User: The target is the Holliday junction resolvase RecU from Bacillales: MKNPCDFMLYKIPNIYLLELKSHKGKSIPFGAIQPYQIESLYRFSSIDGVVAGFVFNYRDVKETYFVDAVAVYQFYHDSERKSFSLDWARENGIFIPQKLKRTRYQFDL

The starting nanobody, numbered sequentially along its chain, is: QLQLVESGGGLVQAGGSMRLSCAASRNDADAEWGWHRQAPGKQRELVAKIPKKYPLYADSVKGRFTISRDNTKNTVYLQMNSLKVEDTAVYYCAALMFLPLETYWGQGTQVTVSS

Co-folded model of the target and the binder:
Amino acid sequence: MKNPCDFMLYKIPNIYLLELKSHKGKSIPFGAIQPYQIESLYRFSSIDGVVAGFVFNYRDVKETYFVDAVAVYQFYHDSERKSFSLDWARENGIFIPQKLKRTRYQFDL
Amino acid sequence: QLQLVESGGGLVQAGGSMRLSCAASRNDADAEWGWHRQAPGKQRELVAKIPKKYPLYADSVKGRFTISRDNTKNTVYLQMNSLKVEDTAVYYCAALMFLPLETYWGQGTQVTVSS
């Protein structure tokens, strides 16, 4: 089985399965995401105690959003657009604060 | 600490309707709210969640249940229509937050659907 995500965090009583995507510009194209990641995180999200989703980092505006795997799955399959725009992420995701630390960003979780 | 209190459960006949409420102890606009349920002898399952604007539903409840939130009252609702005996369960309110990263749960409210 291919690894469905970059990041696994266990914090009782939940396991968090997070795929991080960072992209320059205000849109993350569907081509920047492997379809098996979308399918796998969607399937895992049905398991009690599992929180699965994508962390979209829009580098140019320094904004980061958690978007639930189900929301990503539905949009990926139903949308005529082929990208996850910043505006879409603002409307469908939970904002994750960023802090500047030296030469790179650090996310508070 | 966030506290969630469910209310509105009880006994209802099949085909009937019921509205569950979940009151939160503080006003947090940037959370993913949800309803889960656990029937006797079964694992807890997702019923509905509302990450921000657009709700998400389990297939078993689509078209019958509606999740909504009232930010002015810091309350999340689950409107349940066309209830079936298989909807009988303890219903739990949940909130996912990312500062800190936590999932908060209510104590649950019993919904019993009689035939």
């Amino acid at each position: 089985m291919k690894n469905p995500c970059d990041f696994m965090l266990y914090k009782i009583p939940n396991i968090y399965l997070l795929e991080l995507k960072s992209h320059k510009g205000k849109s993350i194209p569907f081509g920047a995401i492997q379809p098996y990641q979308i399918e796998s995180l969607y399937r895992f999200s049905s398991i009690d105690g599992v929180v699965a989703g994508f962390v979209f980092n829009y580098r140019d505006v320094k904004e980061t959003y958690f978007v639930d795997a189900v929301a990503v799955y539905q949009f990926y399959h139903d949308s005529e657009r082929k990208s996850f725009s910043l505006d879409w992420a603002r409307e469908n995701g939970i904002f994750i604060p960023q802090k500047l630390k030296r030469t790179r960003y650090q996310f508070d979780l | 600490q966030l506290q969630l209190v469910e209310s509105g459960g009880g006994l209802v006949q099949a085909g009937g309707s019921m509205r569950l409420s979940c009151a939160a102890s503080r006003n947090d606009a940037d959370a993913e709210w949800g309803w889960h349920r656990q029937a006797p002898g079964k694992q807890r399952e997702l019923v509905a969640k509302i990450p921000k604007k657009y709700p998400l539903y389990a297939d078993s409840v689509k078209g019958r249940f509606t999740i909504s939130r009232d930010n002015t009252k810091n309350t999340v609702y689950l409107q349940m229509n066309s209830l079936k005996v298989e909807d009988t369960a303890v219903y739990y309110c949940a909130a996912l937050m990312f500062l800190p990263l936590e999932t908060y749960w209510g104590q649950g409210t019993q919904v019993t659907v009689s035939s």

Structures and effects on binding are all computed here, not measured. With this nanobody as the reference, what do D30A, L56N and L96W do?

Advisor: Predicted binding is greatly reduced, and no reliable complex emerges. In the reference, D30 hydrogen-bonds to the backbone of target F95, L56 rests on target V70, and L96 sits against RecU's Y16, V51 and F66. Tryptophan may crowd that hydrophobic patch, but any of the three mutations could be responsible.

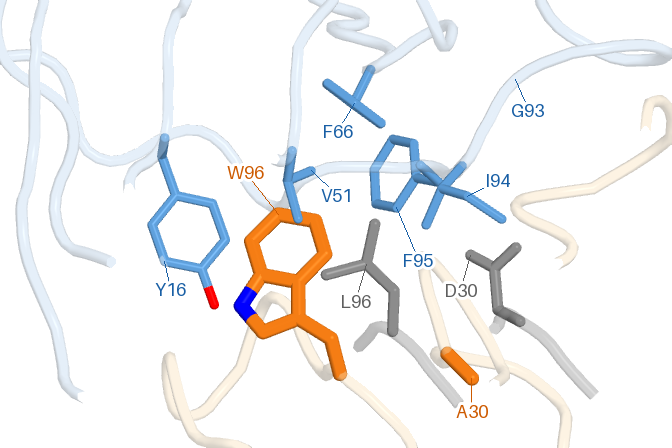
L96W and D30A are shown near target Y16, V51, F66 and F95, with old side chains gray, new ones orange and target residues blue. Throughout, dashed lines are the polar contacts of just the one model drawn; a bond that most other predictions lack is treated as absent in the text.

User: What about D30I, K49R and F98W?

Advisor: Predicted binding is essentially unchanged, so the reference stays. The nanobody shifts: I30 loses the hydrogen bond, and R49 trades a salt bridge with target D68 for bonds to RecU's backbone. In CDR3, W98 keeps target F66 but exchanges I94 and I96 for Y16 and L100. Gains and losses may cancel.

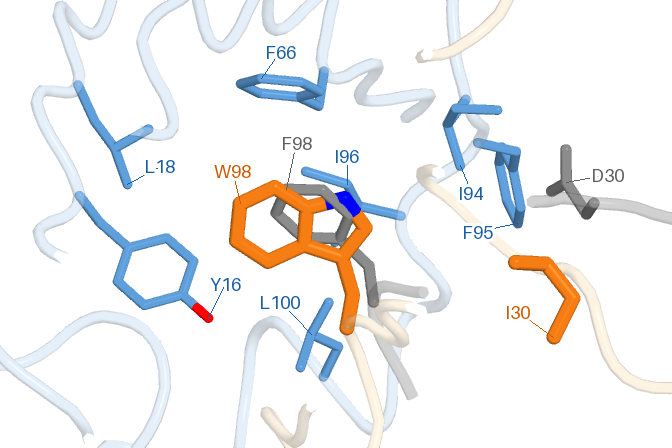
F98W and D30I appear with target Y16, F66, I94 and L100.

User: And A31K, L96F and L101H?

Advisor: Predicted binding is improved, making this variant the reference. K31 in CDR1 finds no stable partner, F96 keeps target Y16 and V51, and H101 loses a backbone hydrogen bond to target K11. These contacts do not explain the gain, though new ones in CDR2 may help, including a hydrogen bond from Y54 to target W88.

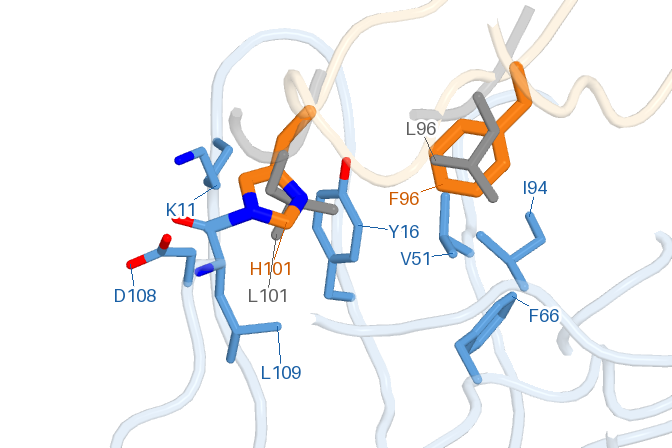
L101H and L96F are shown with target K11, Y16 and V51.

User: What does Y54M do alone?

Advisor: It is predicted to diminish binding sharply. Y54 lies against RecU's helical residues V70, A71, Q74, W88 and N92, whereas methionine yields no dependable binding arrangement. A flexible chain probably cannot replace the broad ring and its hydrogen bond.

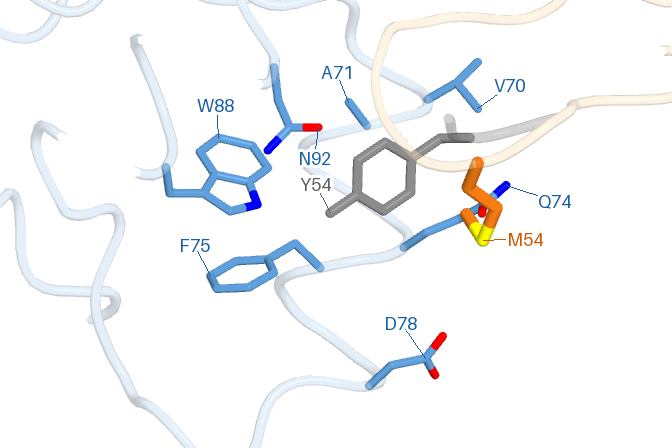
Y54M is overlaid on the reference pose beside target A71, Q74, W88 and N92.

User: How about reverting position 101 with H101L?

Advisor: This is predicted to boost binding, and it becomes the reference, retaining K31 and F96. Both side chains touch target Y16, but with leucine the backbone bond to target K11 returns. A nonpolar side chain may seat CDR3 better beside that aromatic ring.

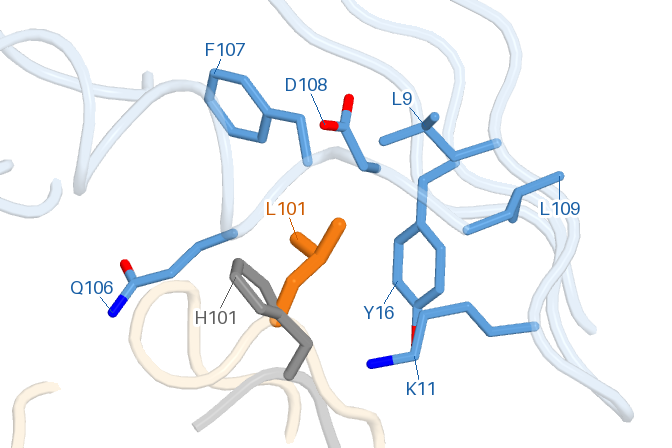
H101L appears with target K11, Y16 and L109.

User: What happens with E32K, P51L and K53E?

Advisor: Predicted binding is reduced. K32 turns a like-charge pairing with target D68 into a salt bridge, and L51 leaves target V70 for F66 and I94. However, E53 loses the salt bridge to target E91. That loss, or removing a proline that may shape CDR2, could outweigh the new attraction.

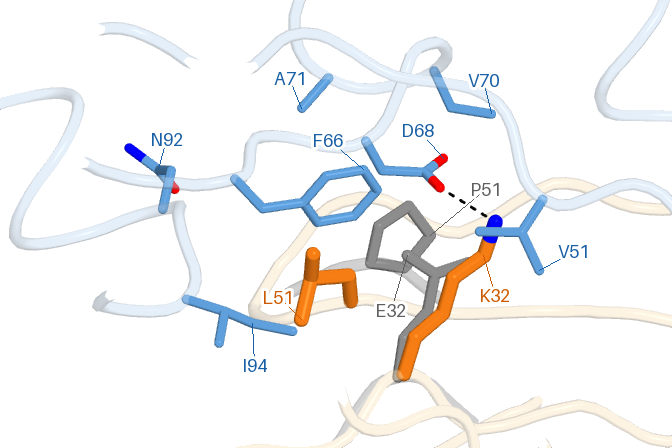
P51L and E32K are shown with target F66, D68, V70 and I94.

User: And P100E by itself?

Advisor: It is predicted to diminish binding. This CDR3 proline has no lasting contact, and glutamate only grazes target K11, R104 and Y105. Elsewhere, F98 gains target Y105, while H36, K49 and F96 each lose a contact, suggesting an indirect effect through loop shape.

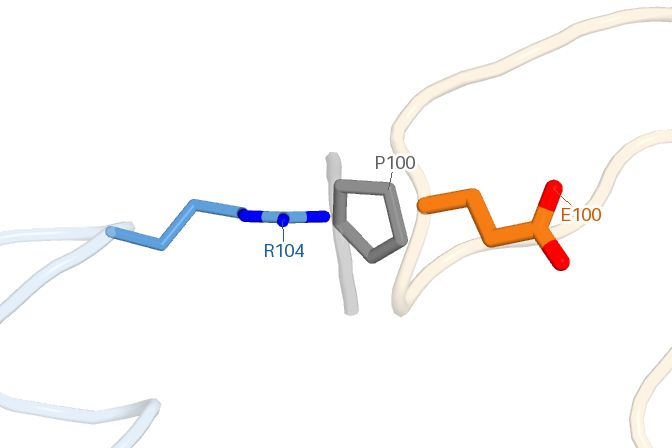
P100E is drawn beside target R104.

User: What if P100E comes with P55T and F96L?

Advisor: Predicted binding is improved, and this variant becomes the reference. T55 preserves the backbone bond to target Q74, E100 makes only glancing contact, and L96 keeps just V51 of the target patch that phenylalanine covers. Meanwhile, F98 gains target Y16 and a backbone bond to Y105, and L99 gains target I94. Since P100E alone is unfavorable, its companions seem to matter, perhaps by letting the loops settle differently.

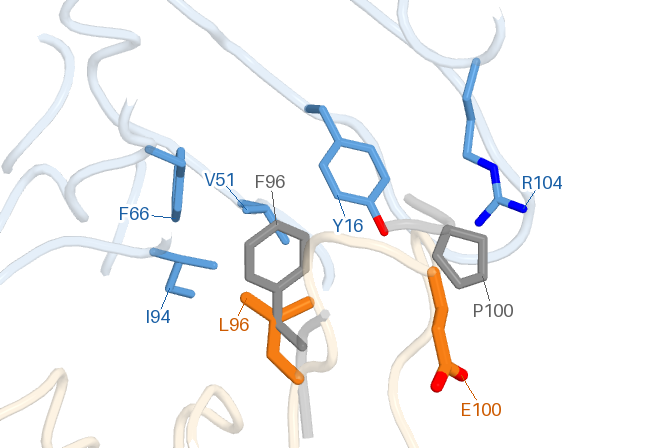
F96L and P100E appear with target Y16, V51, F66 and R104.

User: What does L99S do?

Advisor: It leaves predicted binding about level, and the reference keeps leucine. Serine gives up contact with target I94, I96 and P97, plus backbone bonds to R104 and Y105. The nanobody's neighboring F98 picks up target V51 and I94, which may compensate.

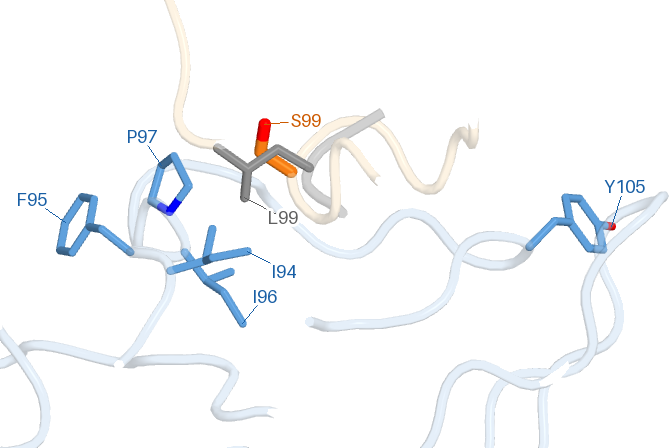
L99S is shown with target I94, I96, P97 and Y105.

User: And L56S?

Advisor: Predicted binding is again roughly unchanged, so the reference stands. L56 in CDR2 touches target Y42, S46 and V70, while serine reaches only V70. The extra hydrophobic bulk appears dispensable.

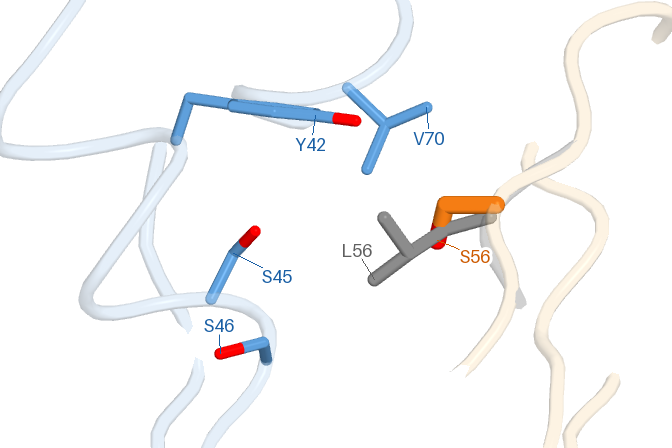
L56S appears with target Y42, S46 and V70.

User: How do E32M, L99S and E100T fare?

Advisor: Together they are predicted to diminish binding. M32 removes the negative charge beside target D68, and T100 gains a backbone bond to target K11, but L101 loses its own bond to that lysine. S99 also sheds leucine's hydrophobic contacts. Because L99S alone is tolerated, the cost probably involves the other mutations or the combination.

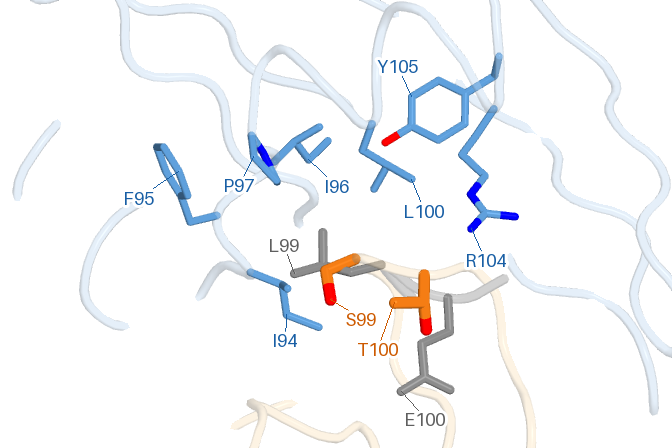
L99S and E100T are shown with target I94, P97, R104 and Y105.

User: What about E32K with the same L99S and E100T?

Advisor: Predicted binding is greatly reduced. S99 and T100 make backbone bonds to target R104 and K11, respectively, but K32 merely brushes target D68 and I94, forming no salt bridge. Only position 32 differs from the previous variant, so lysine seems less suitable than methionine here, despite its complementary charge.

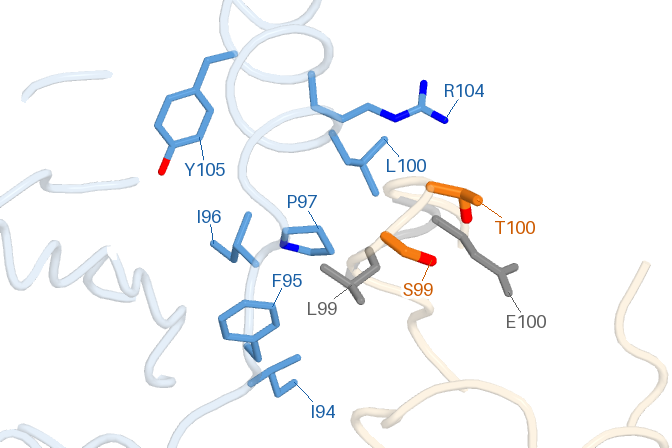
L99S and E100T appear with target I96, P97, L100 and R104.

User: And Y54F, E100Q and L101W?

Advisor: This variant has reduced predicted binding. F54 keeps the ring contacts but lacks the hydroxyl to bond with target W88. Q100 takes over the backbone bond to target K11, while W101 leaves target R104 and Y105 for L9, L18 and I96. F98 and L99 both lose backbone bonds to target Y105, so a displaced CDR3 may contribute.

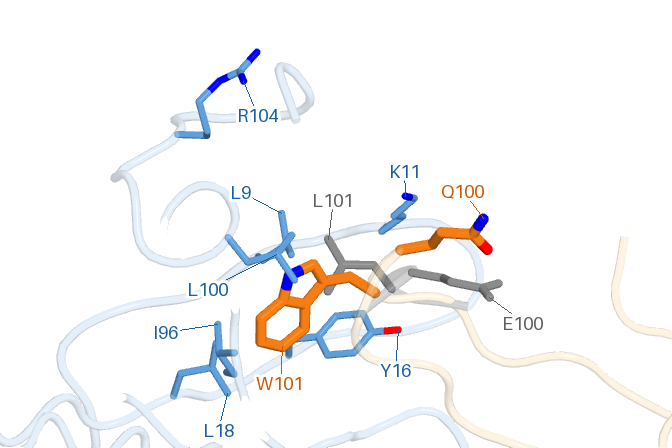
L101W and E100Q are shown with target L9, K11, Y16 and L18.

User: What follows from T55S, F98L and L101V?

Advisor: They are predicted to diminish binding. S55 keeps the bond to target Q74, and V101 retains most contacts but loses its backbone bond to target Y16. Whereas F98 spans RecU's Y16, L18, F66, I96 and Y105, leucine reaches only F66 and I94. This broad hydrophobic surface may prefer an aromatic ring, although that mutation is not isolated.

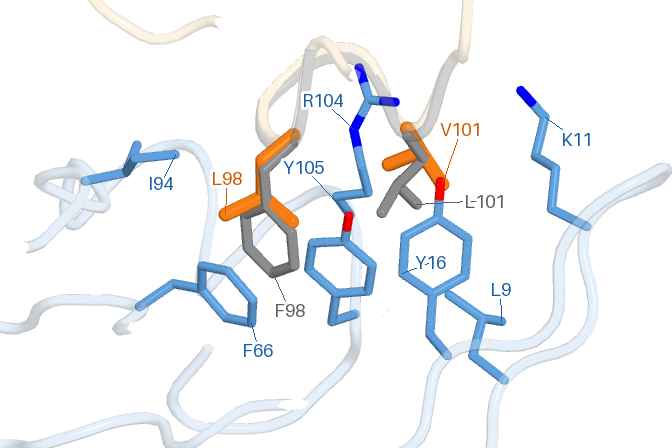
F98L and L101V appear with target Y16, F66, I94 and Y105.

User: How about Y54R, L96R and E102M?

Advisor: Predicted binding is severely reduced, with no trustworthy model of the complex. The mutations remove the ring against target W88, put a charge where leucine meets target V51, and eliminate the acid that pairs with target K11. Each is a plausible cost.

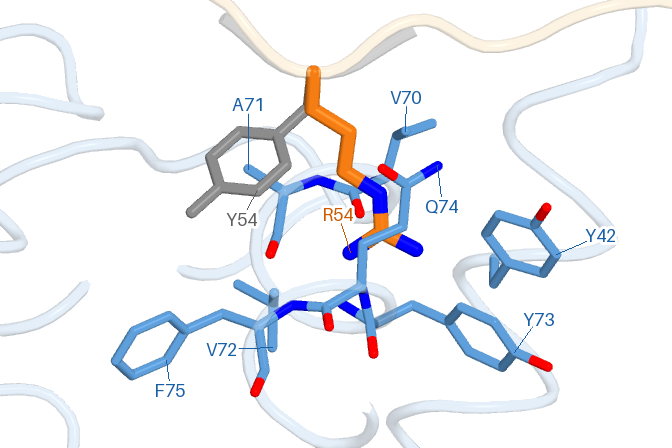
Y54R is overlaid on the reference pose near target V70, A71 and Q74.

User: And Y54K, F98V and L99E?

Advisor: These are predicted to diminish binding greatly. K54 retains target A71 and Q74 but loses W88 and N92. V98 reaches only target F66 and I94, and E99 leaves target I94, I96 and P97 for L100. Losing aromatic contacts in both loops at once probably matters.

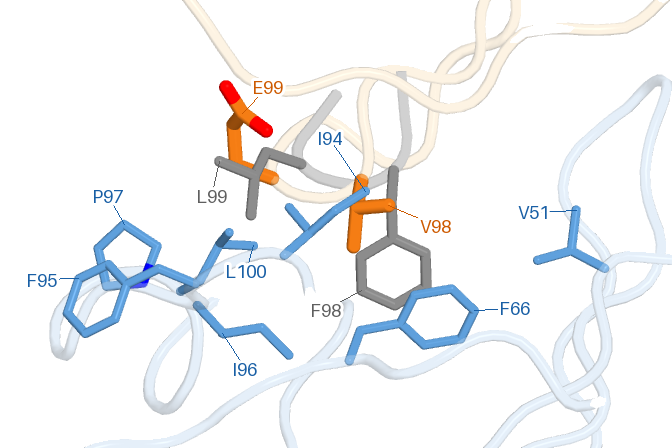
F98V and L99E are shown with target F66, I94, P97 and L100.

User: What do K52D, T55F and L56T do?

Advisor: Predicted binding is reduced. F55 keeps the backbone bond to target Q74, and T56 loses target S46 but hydrogen-bonds to Y42. While K52 rests against target N92, aspartate only skims it and E91. Repulsion from that target glutamate is one possible cause.

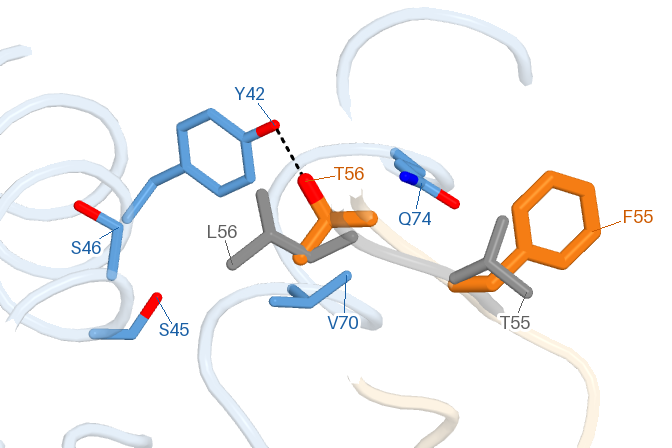
L56T and T55F appear with target Y42, S46, V70 and Q74.

User: And D30R, Y54L and L101D?

Advisor: Predicted binding is sharply reduced, and the nanobody cannot be placed reliably. In the reference, D30 touches target I94, Y54 bonds to target W88, and L101 lies against target Y16, R104 and Y105. Losing the tyrosine ring and putting a charge into leucine's site could both hurt.

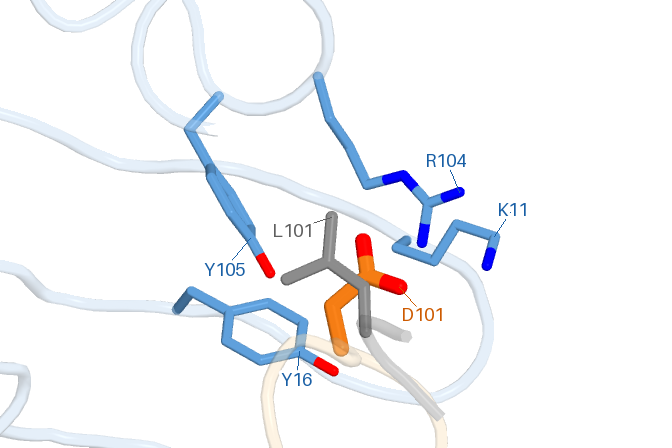
L101D is overlaid on the reference pose with target K11, Y16, R104 and Y105.

User: Which design comes out best overall, and what does RecU want from a binder?

Advisor: The best carries A31K, P55T and P100E relative to the start, and its predicted binding is greatly improved: QLQLVESGGGLVQAGGSMRLSCAASRNDADKEWGWHRQAPGKQRELVAKIPKKYTLYADSVKGRFTISRDNTKNTVYLQMNSLKVEDTAVYYCAALMFLELETYWGQGTQVTVSS

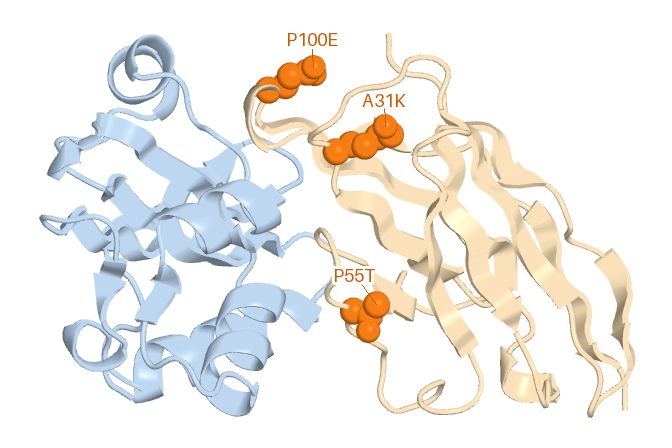
The whole complex shows RecU in pale blue and the nanobody in pale orange, with side chains that differ from the start as orange spheres.

The predictions favor tyrosine at nanobody position 54, with its ring against RecU's helices and a hydrogen bond to target W88. In CDR3, they favor an aromatic residue at 98 and leucines at 96 and 101, covering the hydrophobic surface around target Y16, V51 and F66 while the loop's backbone bonds to target K11 and Y105. The best design also retains salt bridges from R44, K49 and E102 to target D48, D68 and K11, respectively, though none is tested alone.

Nanobody positions 56 and 99 each tolerate serine, and glutamate at 100 appears in an improved variant only alongside other mutations. The predictions argue most clearly against replacing Y54. Less directly, they disfavor charges at 96 or 101, smaller side chains at 98, and assuming that lysine at 32 helps simply because target D68 is nearby.